Client: My target is a PqqD family protein from Parasphingorhabdus sp.: MQLSGSSKLMHSEDVIFSEIDGETILMDGDLEHYYGMEPVSTEIWKLMNAEISFDGLISQLVKIYEISAEQCKEDITPFLQKLYDRKMIVVAE

The starting nanobody, numbered sequentially along its chain, is: QVQLQESGGGLVQAGGSLRLSCAASGNTFGVGNLGWYRQAPGKEREFVAAITYYGRTNYADSVKGRFTISRDNAKNTVYLQMNSLKPEDTAVYYCASLFLDYWGQGTQVTVSS

Computed backbone of the complex, before any changes:
Amino acid sequence: MQLSGSSKLMHSEDVIFSEIDGETILMDGDLEHYYGMEPVSTEIWKLMNAEISFDGLISQLVKIYEISAEQCKEDITPFLQKLYDRKMIVVAE
Amino acid sequence: QVQLQESGGGLVQAGGSLRLSCAASGNTFGVGNLGWYRQAPGKEREFVAAITYYGRTNYADSVKGRFTISRDNAKNTVYLQMNSLKPEDTAVYYCASLFLDYWGQGTQVTVSS
Repeated sequence: MQLSGSSKLMHSEDVIFSEIDGETILMDGDLEHYYGMEPVSTEIWKLMNAEISFDGLISQLVKIYEISAEQCKEDITPFLQKLYDRKMIVVAE
Repeated sequence: QVQLQESGGGLVQAGGSLRLSCAASGNTFGVGNLGWYRQAPGKEREFVAAITYYGRTNYADSVKGRFTISRDNAKNTVYLQMNSLKPEDTAVYYCASLFLDYWGQGTQVTVSS
């Protein structure tokens, strides 16, 4: 996956997820293969409920968590890569 | 990177108990679910139990009612309480974050008859 600041991020239309007791759970086939997200990952997931640019995502997160844009990029890029590899998000230029 | 370190394995007689621990360290962002998997000699690795960040659990049918998974998020540690152990539970037990594809080195559990 190649990300630039203008890259557009959103949920894949094929992803199945639910919010149960305040927890976002991504489903991989049967319920026995689901993934629950910790709070920061959940916030990132929610920010992609509608299409958002990578710069837009970083801008929102740095306001909330009081970190530098560079640190934010370093922290979240591996997570976004995993979501993309698992076809849970799509990336468009 | 995340490092997962298992501990608590050993030799125990059938009917006994063991408690496994898995400590996650390093950059734990996005870890989410942690789970236990086991592999006996000559067999494929199989699912045992998993727990989400908020404590939702899932168990393989073969261990349901005997094993309990729990977690302490303040310590980034997950536990597997194994009761009523059987010789069939003999395996290397691995802690894993499947979402991030990180695995521990494994801890041996041996249940003698």

Consultant: Every structure and effect discussed here is predicted, and none comes from measurement.

Client: Characterise the binding outcome of T28I, in the binder's CDR1.

Consultant: Predicted binding is about unchanged. The mutation swaps a small polar side chain for a hydrophobic one, but neither version settles reliably on the target, so there are no contacts to compare. The starting sequence remains the working design.

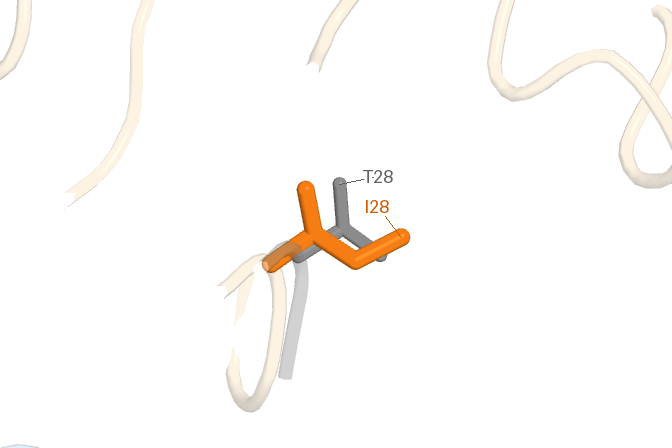
T28I, with no target residue near enough to draw; close-ups show the old side chain in gray, the new in orange and target residues in blue. In every panel, a dashed line is a polar contact in that particular model; the text counts only contacts that most of the models share.

Client: Is the Y53F candidate, in CDR2, worth synthesizing if my goal is tighter binding?

Consultant: Probably not; predicted binding looks much the same. The ring stays and its hydroxyl goes, but the binder's placement is still uncertain. We keep Y53.

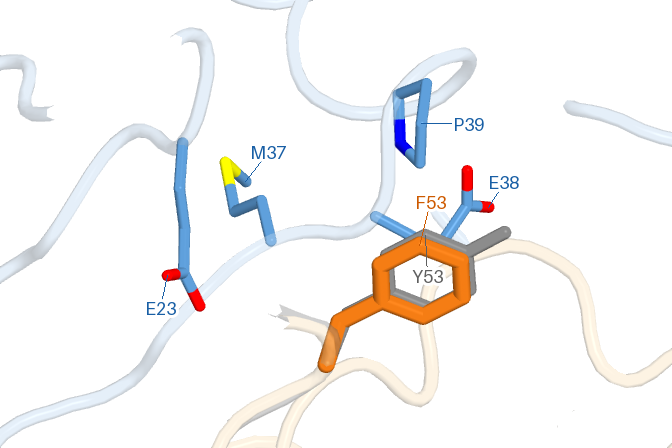
Y53F, shown with target residues E23, M37, E38 and P39.

Client: Does F29S, in CDR1, leave binding unchanged?

Consultant: No, predicted binding goes down. Serine gives up a large hydrophobic surface, which may matter here, though neither model is reliable enough to show a lost contact.

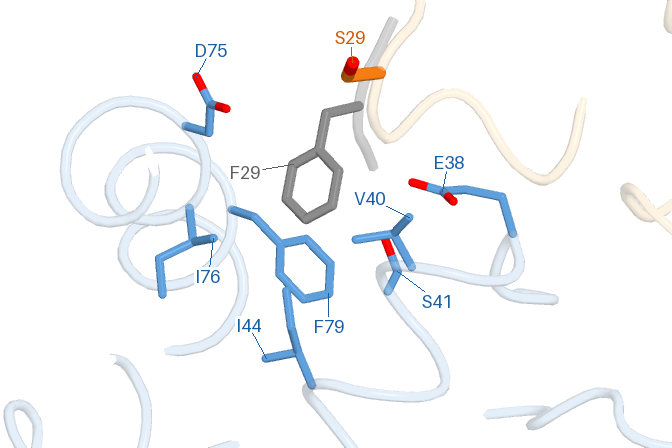
F29S, shown with target residues V40, I44, D75, I76 and F79.

Client: How would you characterise F99D, in CDR3?

Consultant: Binding is predicted to be impaired. A short acidic group replaces an aromatic ring, and charge is costly to bury. That reason is tentative, because the binding geometry remains unresolved.

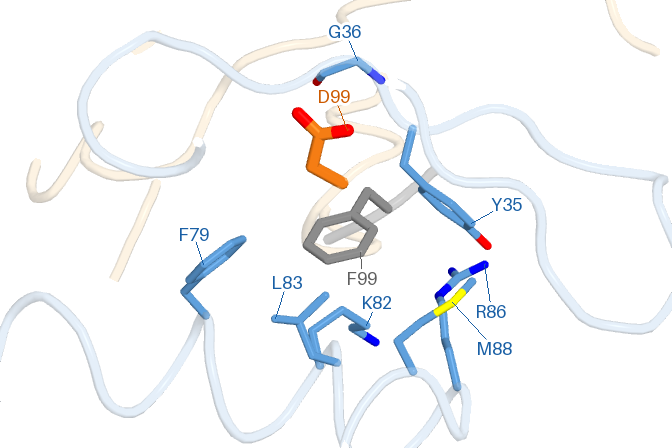
F99D, shown with target residues Y35, F79, K82, L83, R86 and M88.

Client: Is F99S worth making instead?

Consultant: No, it is expected to bind worse, again without a dependable structure. Since neutral serine also does poorly, losing the ring seems a likelier common cause than charge. The working design is still the starting sequence.

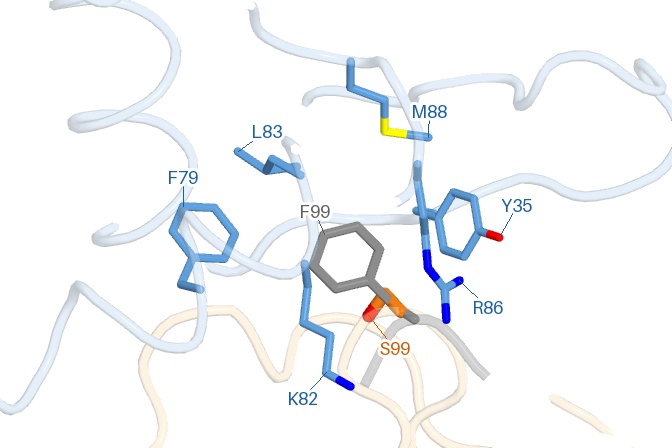
F99S, shown with target residues Y35, F79, K82, L83, R86 and M88.

Client: Does F29Y leave binding where it is?

Consultant: No, predicted binding goes up, and the binder now takes a defined position. Its Y29 lies against the target's V40, I44, D75, I76 and F79, a mostly hydrophobic patch on the helices that plausibly suits a ring better than serine. The contacts don't explain why the added hydroxyl helps. This candidate becomes the working design.

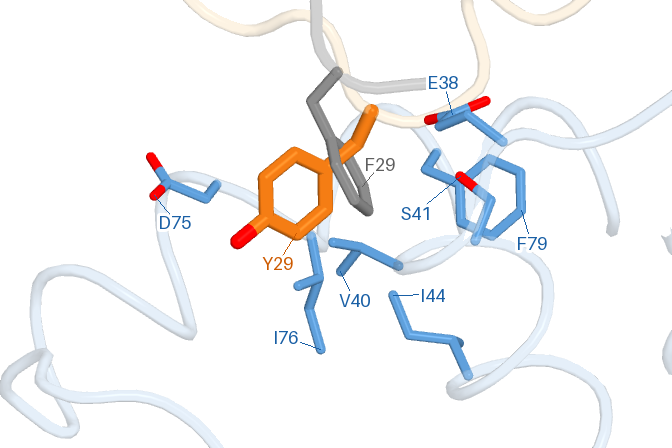
F29Y, shown with target residues V40, I44, D75, I76 and F79.

Client: Characterise the outcome of Y54N, in CDR2.

Consultant: Predicted binding is impaired. The binder's Y54 rests on the target's G22 and E23. Asparagine still touches E23 and hydrogen-bonds to the backbone of target D21, but leaves G22. New hydrogen bonds also join binder N33 to the target's Y34 backbone, and the binder's Y53 backbone to E23. I infer that these polar gains don't repay the loss of the broad ring, so Y54 stays.

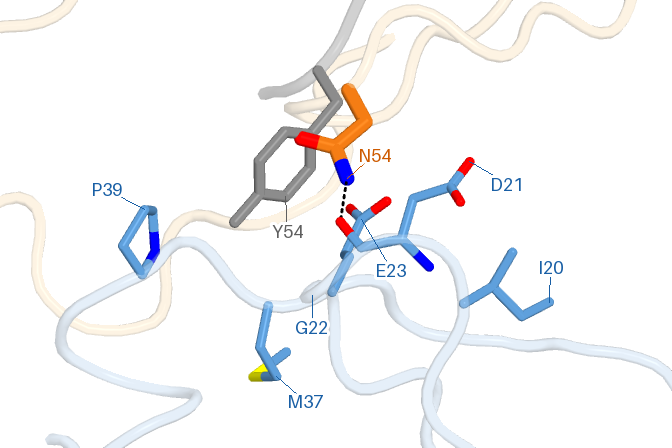
Y54N, shown with target residues D21, G22 and E23.

Client: Is a candidate combining Y29V with L98F, in CDR3, worth synthesizing?

Consultant: Yes, likely worth it: predicted binding is far better. Binder V29 keeps only the target's V40 and F79 from the patch that tyrosine covers. Binder F98 makes the same backbone hydrogen bond to target R86 as leucine does. Elsewhere, binder N33 bonds to the target's Y34 backbone and binder T52 to target E23, while binder F99 leaves target M37.

A smaller residue at 29 might let the loops seat differently, but these contacts hardly explain so large a gain, and neither mutation can be credited alone. Both enter the working design.

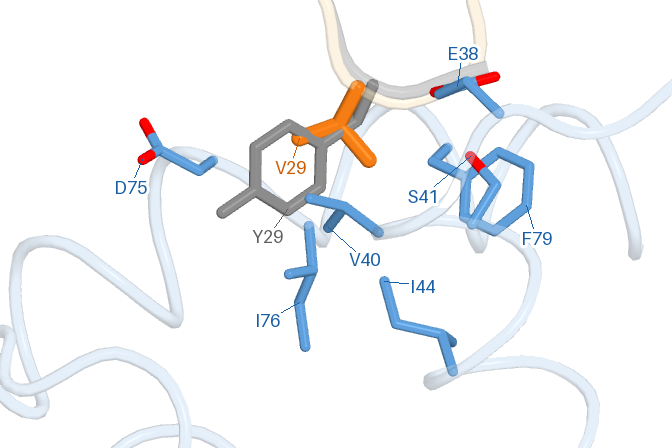
Y29V from the Y29V and L98F pair, shown with target residues V40, I44, D75, I76 and F79.

Client: Does L100Q, in CDR3, leave binding unchanged?

Consultant: No, it goes down in the prediction. The backbone of binder L100 hydrogen-bonds to target K82, whereas glutamine makes no lasting contact. Binder F98 loses its bond to target R86, and F99 comes away from the target's F79 and L83. Binder R56 gains contact with target Y34, and F98 with Y34 and Y35. Leucine may help hold CDR3 against the helix, and we keep it.

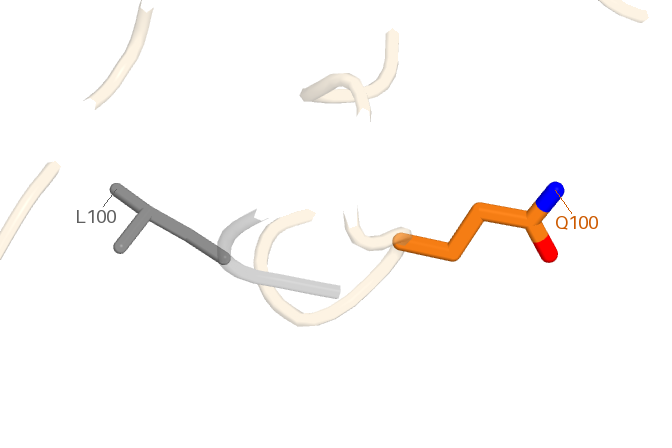
L100Q, with the old binder laid onto the new pose and no target residue near enough to draw.

Client: What is the binding outcome of G30N, in CDR1?

Consultant: Predicted binding is severely impaired. The backbone of binder G30 hydrogen-bonds to the target's Y35, E38 and S41; with asparagine, the complex no longer has a credible arrangement. Glycine allows close approach and unusual backbone angles, and this site probably needs one or both. G30 stays.

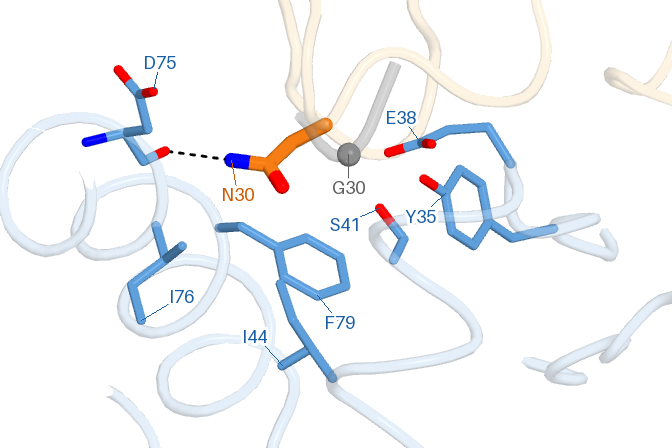
G30N, shown with target residues Y35, E38 and S41.

Client: Would Y54G together with F99Y be worth synthesizing?

Consultant: No, that candidate is predicted to bind far worse. Binder F99 sits among the target's Y35, F79, K82, L83, R86 and M88, with a backbone hydrogen bond to R86. Tyrosine there touches only the target's D28 and R86. Binder G54 replaces ring packing on target E23 with a backbone hydrogen bond. Binder Y53 gains target M37, but G32 loses its bond to target E38 and T52 its packing on E23.

A hydroxyl may be unwelcome in the largely hydrophobic pocket around F99, though the missing ring at 54 could contribute too. Neither mutation is kept.

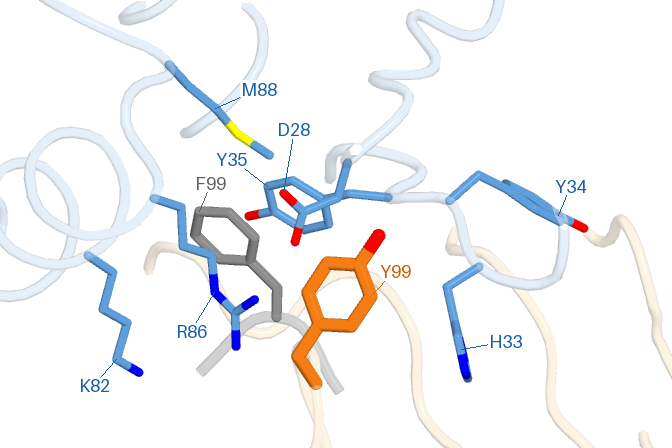
F99Y from the Y54G and F99Y pair, shown with target residues D28, Y35, K82, R86 and M88.

Client: On the current working design, does F99S leave binding unchanged?

Consultant: No, predicted binding falls sharply. Of the pocket that phenylalanine fills, serine reaches only target Y35. The backbone bonds from binder positions 98 and 99 to target R86 both disappear, while binder Y54 picks up target G22. Together with the earlier losses at 99, this suggests that the ring anchors CDR3. We retain F99.

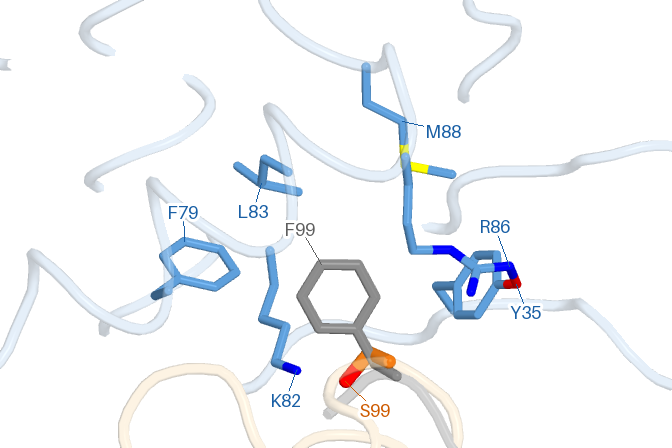
F99S, shown with target residues Y35, F79, K82, L83, R86 and M88.

Client: Characterise the binding outcome of N33D, in CDR1.

Consultant: Predicted binding is improved. Binder N33 hydrogen-bonds to the backbone of the target's Y34 and G36 and leans on Y35, all in a strand. Aspartate concentrates on G36, packing against it and bonding to its backbone through both side chain and backbone. Binder V29 also gains target D75 and F99 regains target M37, though T52 loses target E23.

D33 is close to the negative charge of E23, which should be unfavorable; presumably the fit against the strand outweighs that. D33 joins the working design.

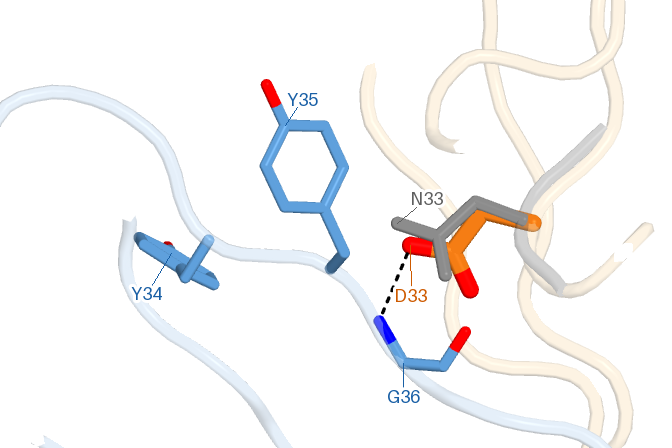
N33D, shown with target residues Y34, Y35 and G36.

Client: With D33 in place, is L100Q worth making?

Consultant: No, it is expected to bind worse. Glutamine only grazes the target's P78, F79 and K82, without leucine's backbone bond to K82, and binder G32 loses its backbone bond to target E38. Glutamine has a backbone too, so leucine's side chain probably helps by positioning the loop. L100 stays.

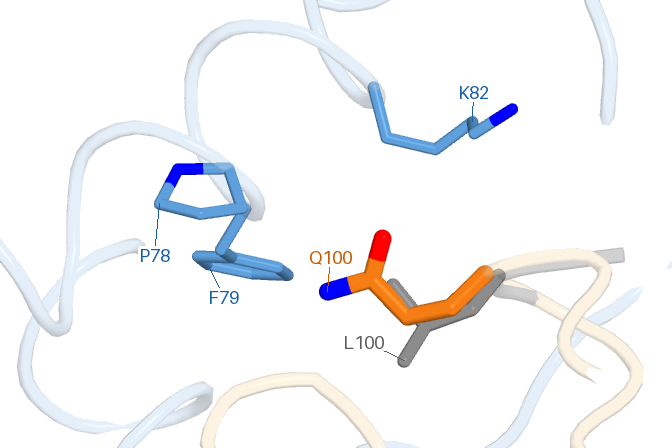
L100Q, shown with target residues P78, F79 and K82.

Client: Does D33N combined with L100F leave binding unchanged?

Consultant: No, predicted binding goes down a long way. Binder N33 returns to bonding with the backbone of the target's Y34 and G36, giving up the backbone-to-backbone link with G36. Binder F100 lies on the target's P78, F79 and K82 but lacks the backbone bond to K82. Also lost are binder G32's bond to target E38, F98's bond to target R86 and F99's contact with target M37.

Reversing N33D should cost something, and the size of the drop suggests that the bulkier F100 adds to it. The working design keeps D33 and L100.

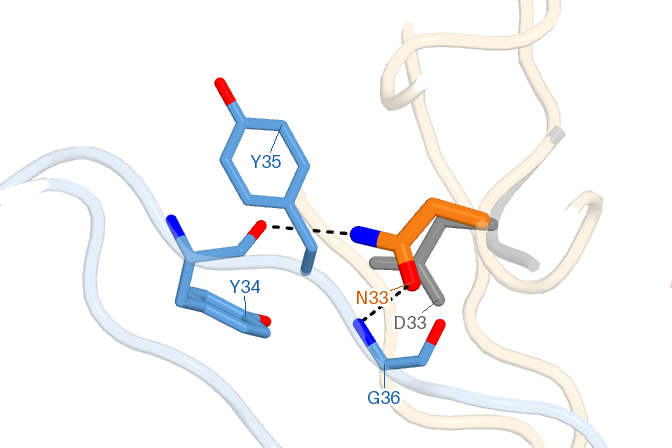
D33N from the D33N and L100F pair, shown with target residues Y34, Y35 and G36.

Client: How would you characterise G30L?

Consultant: Binding is predicted to be greatly impaired. Leucine reaches the target's V40, I76 and F79 but forfeits glycine's backbone hydrogen bonds to E38 and S41. Binder N27 and V29 both lose target D75. Binder D33 gains target Y35, and T52 gains E23 and G36, evidently without compensating. With both asparagine and leucine faring badly, the likely problem is adding a side chain here.

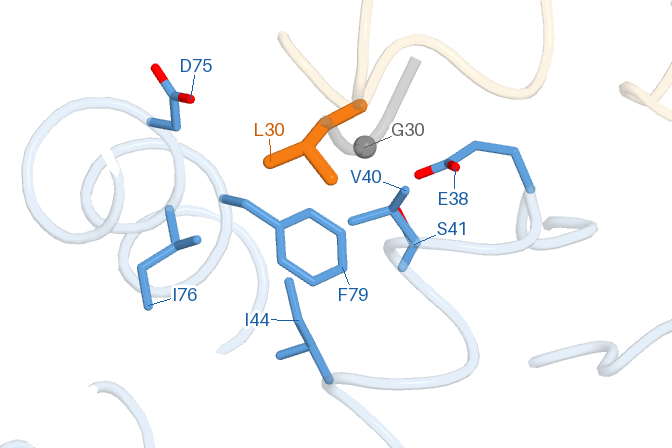
G30L, shown with target residues E38, V40, S41, I76 and F79.

Client: Which design comes out best overall?

Consultant: The working design carrying F29V, N33D and L98F. Its predicted binding is far better than the starting nanobody's, and its interface is modelled with confidence: QVQLQESGGGLVQAGGSLRLSCAASGNTVGVGDLGWYRQAPGKEREFVAAITYYGRTNYADSVKGRFTISRDNAKNTVYLQMNSLKPEDTAVYYCASFFLDYWGQGTQVTVSS

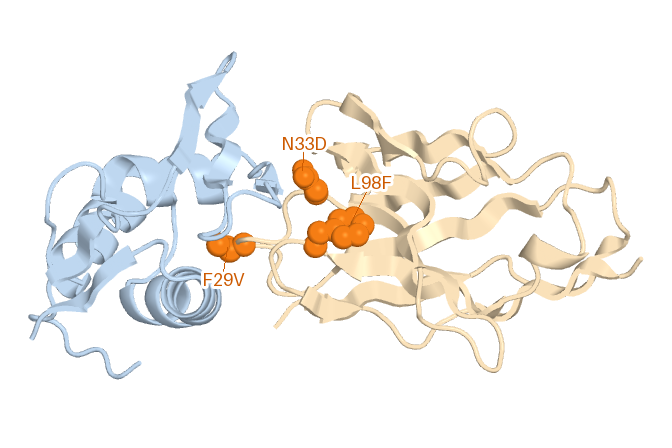
The whole final complex, with the target in pale blue, the binder in pale orange and side chains that differ from the start as orange spheres.

Client: What does this target want from a binder?

Consultant: The predictions favor a hydrophobic anchor surrounded by backbone hydrogen bonds. The anchor is phenylalanine at binder 99, among the target's Y35, M37, F79, K82, L83, R86 and M88. Beside it, F98 rests on target Y35, the backbones of 98 and 99 bond to R86, and that of L100 bonds to K82.

In CDR1, they favor glycine at 30 for backbone bonds to the target's E38 and S41, supported by G32, and aspartate at 33 against target G36. Position 29 suits a side chain that can pack on the target's V40 and F79; valine serves in the best design, though it is only tried alongside F98. Binder N27 adds a bond to the target's D75 backbone.

In CDR2, the models favor a ring at 54 against target E23, which also forms a salt bridge with binder R56, while binder Y53 covers the target's E38 and P39.

The predictions argue against side chains at 30, small polar residues at 29, 54 or 99, and glutamine at 100. Tyrosine at 99 and phenylalanine at 100 also look risky, though each appears only in a pair.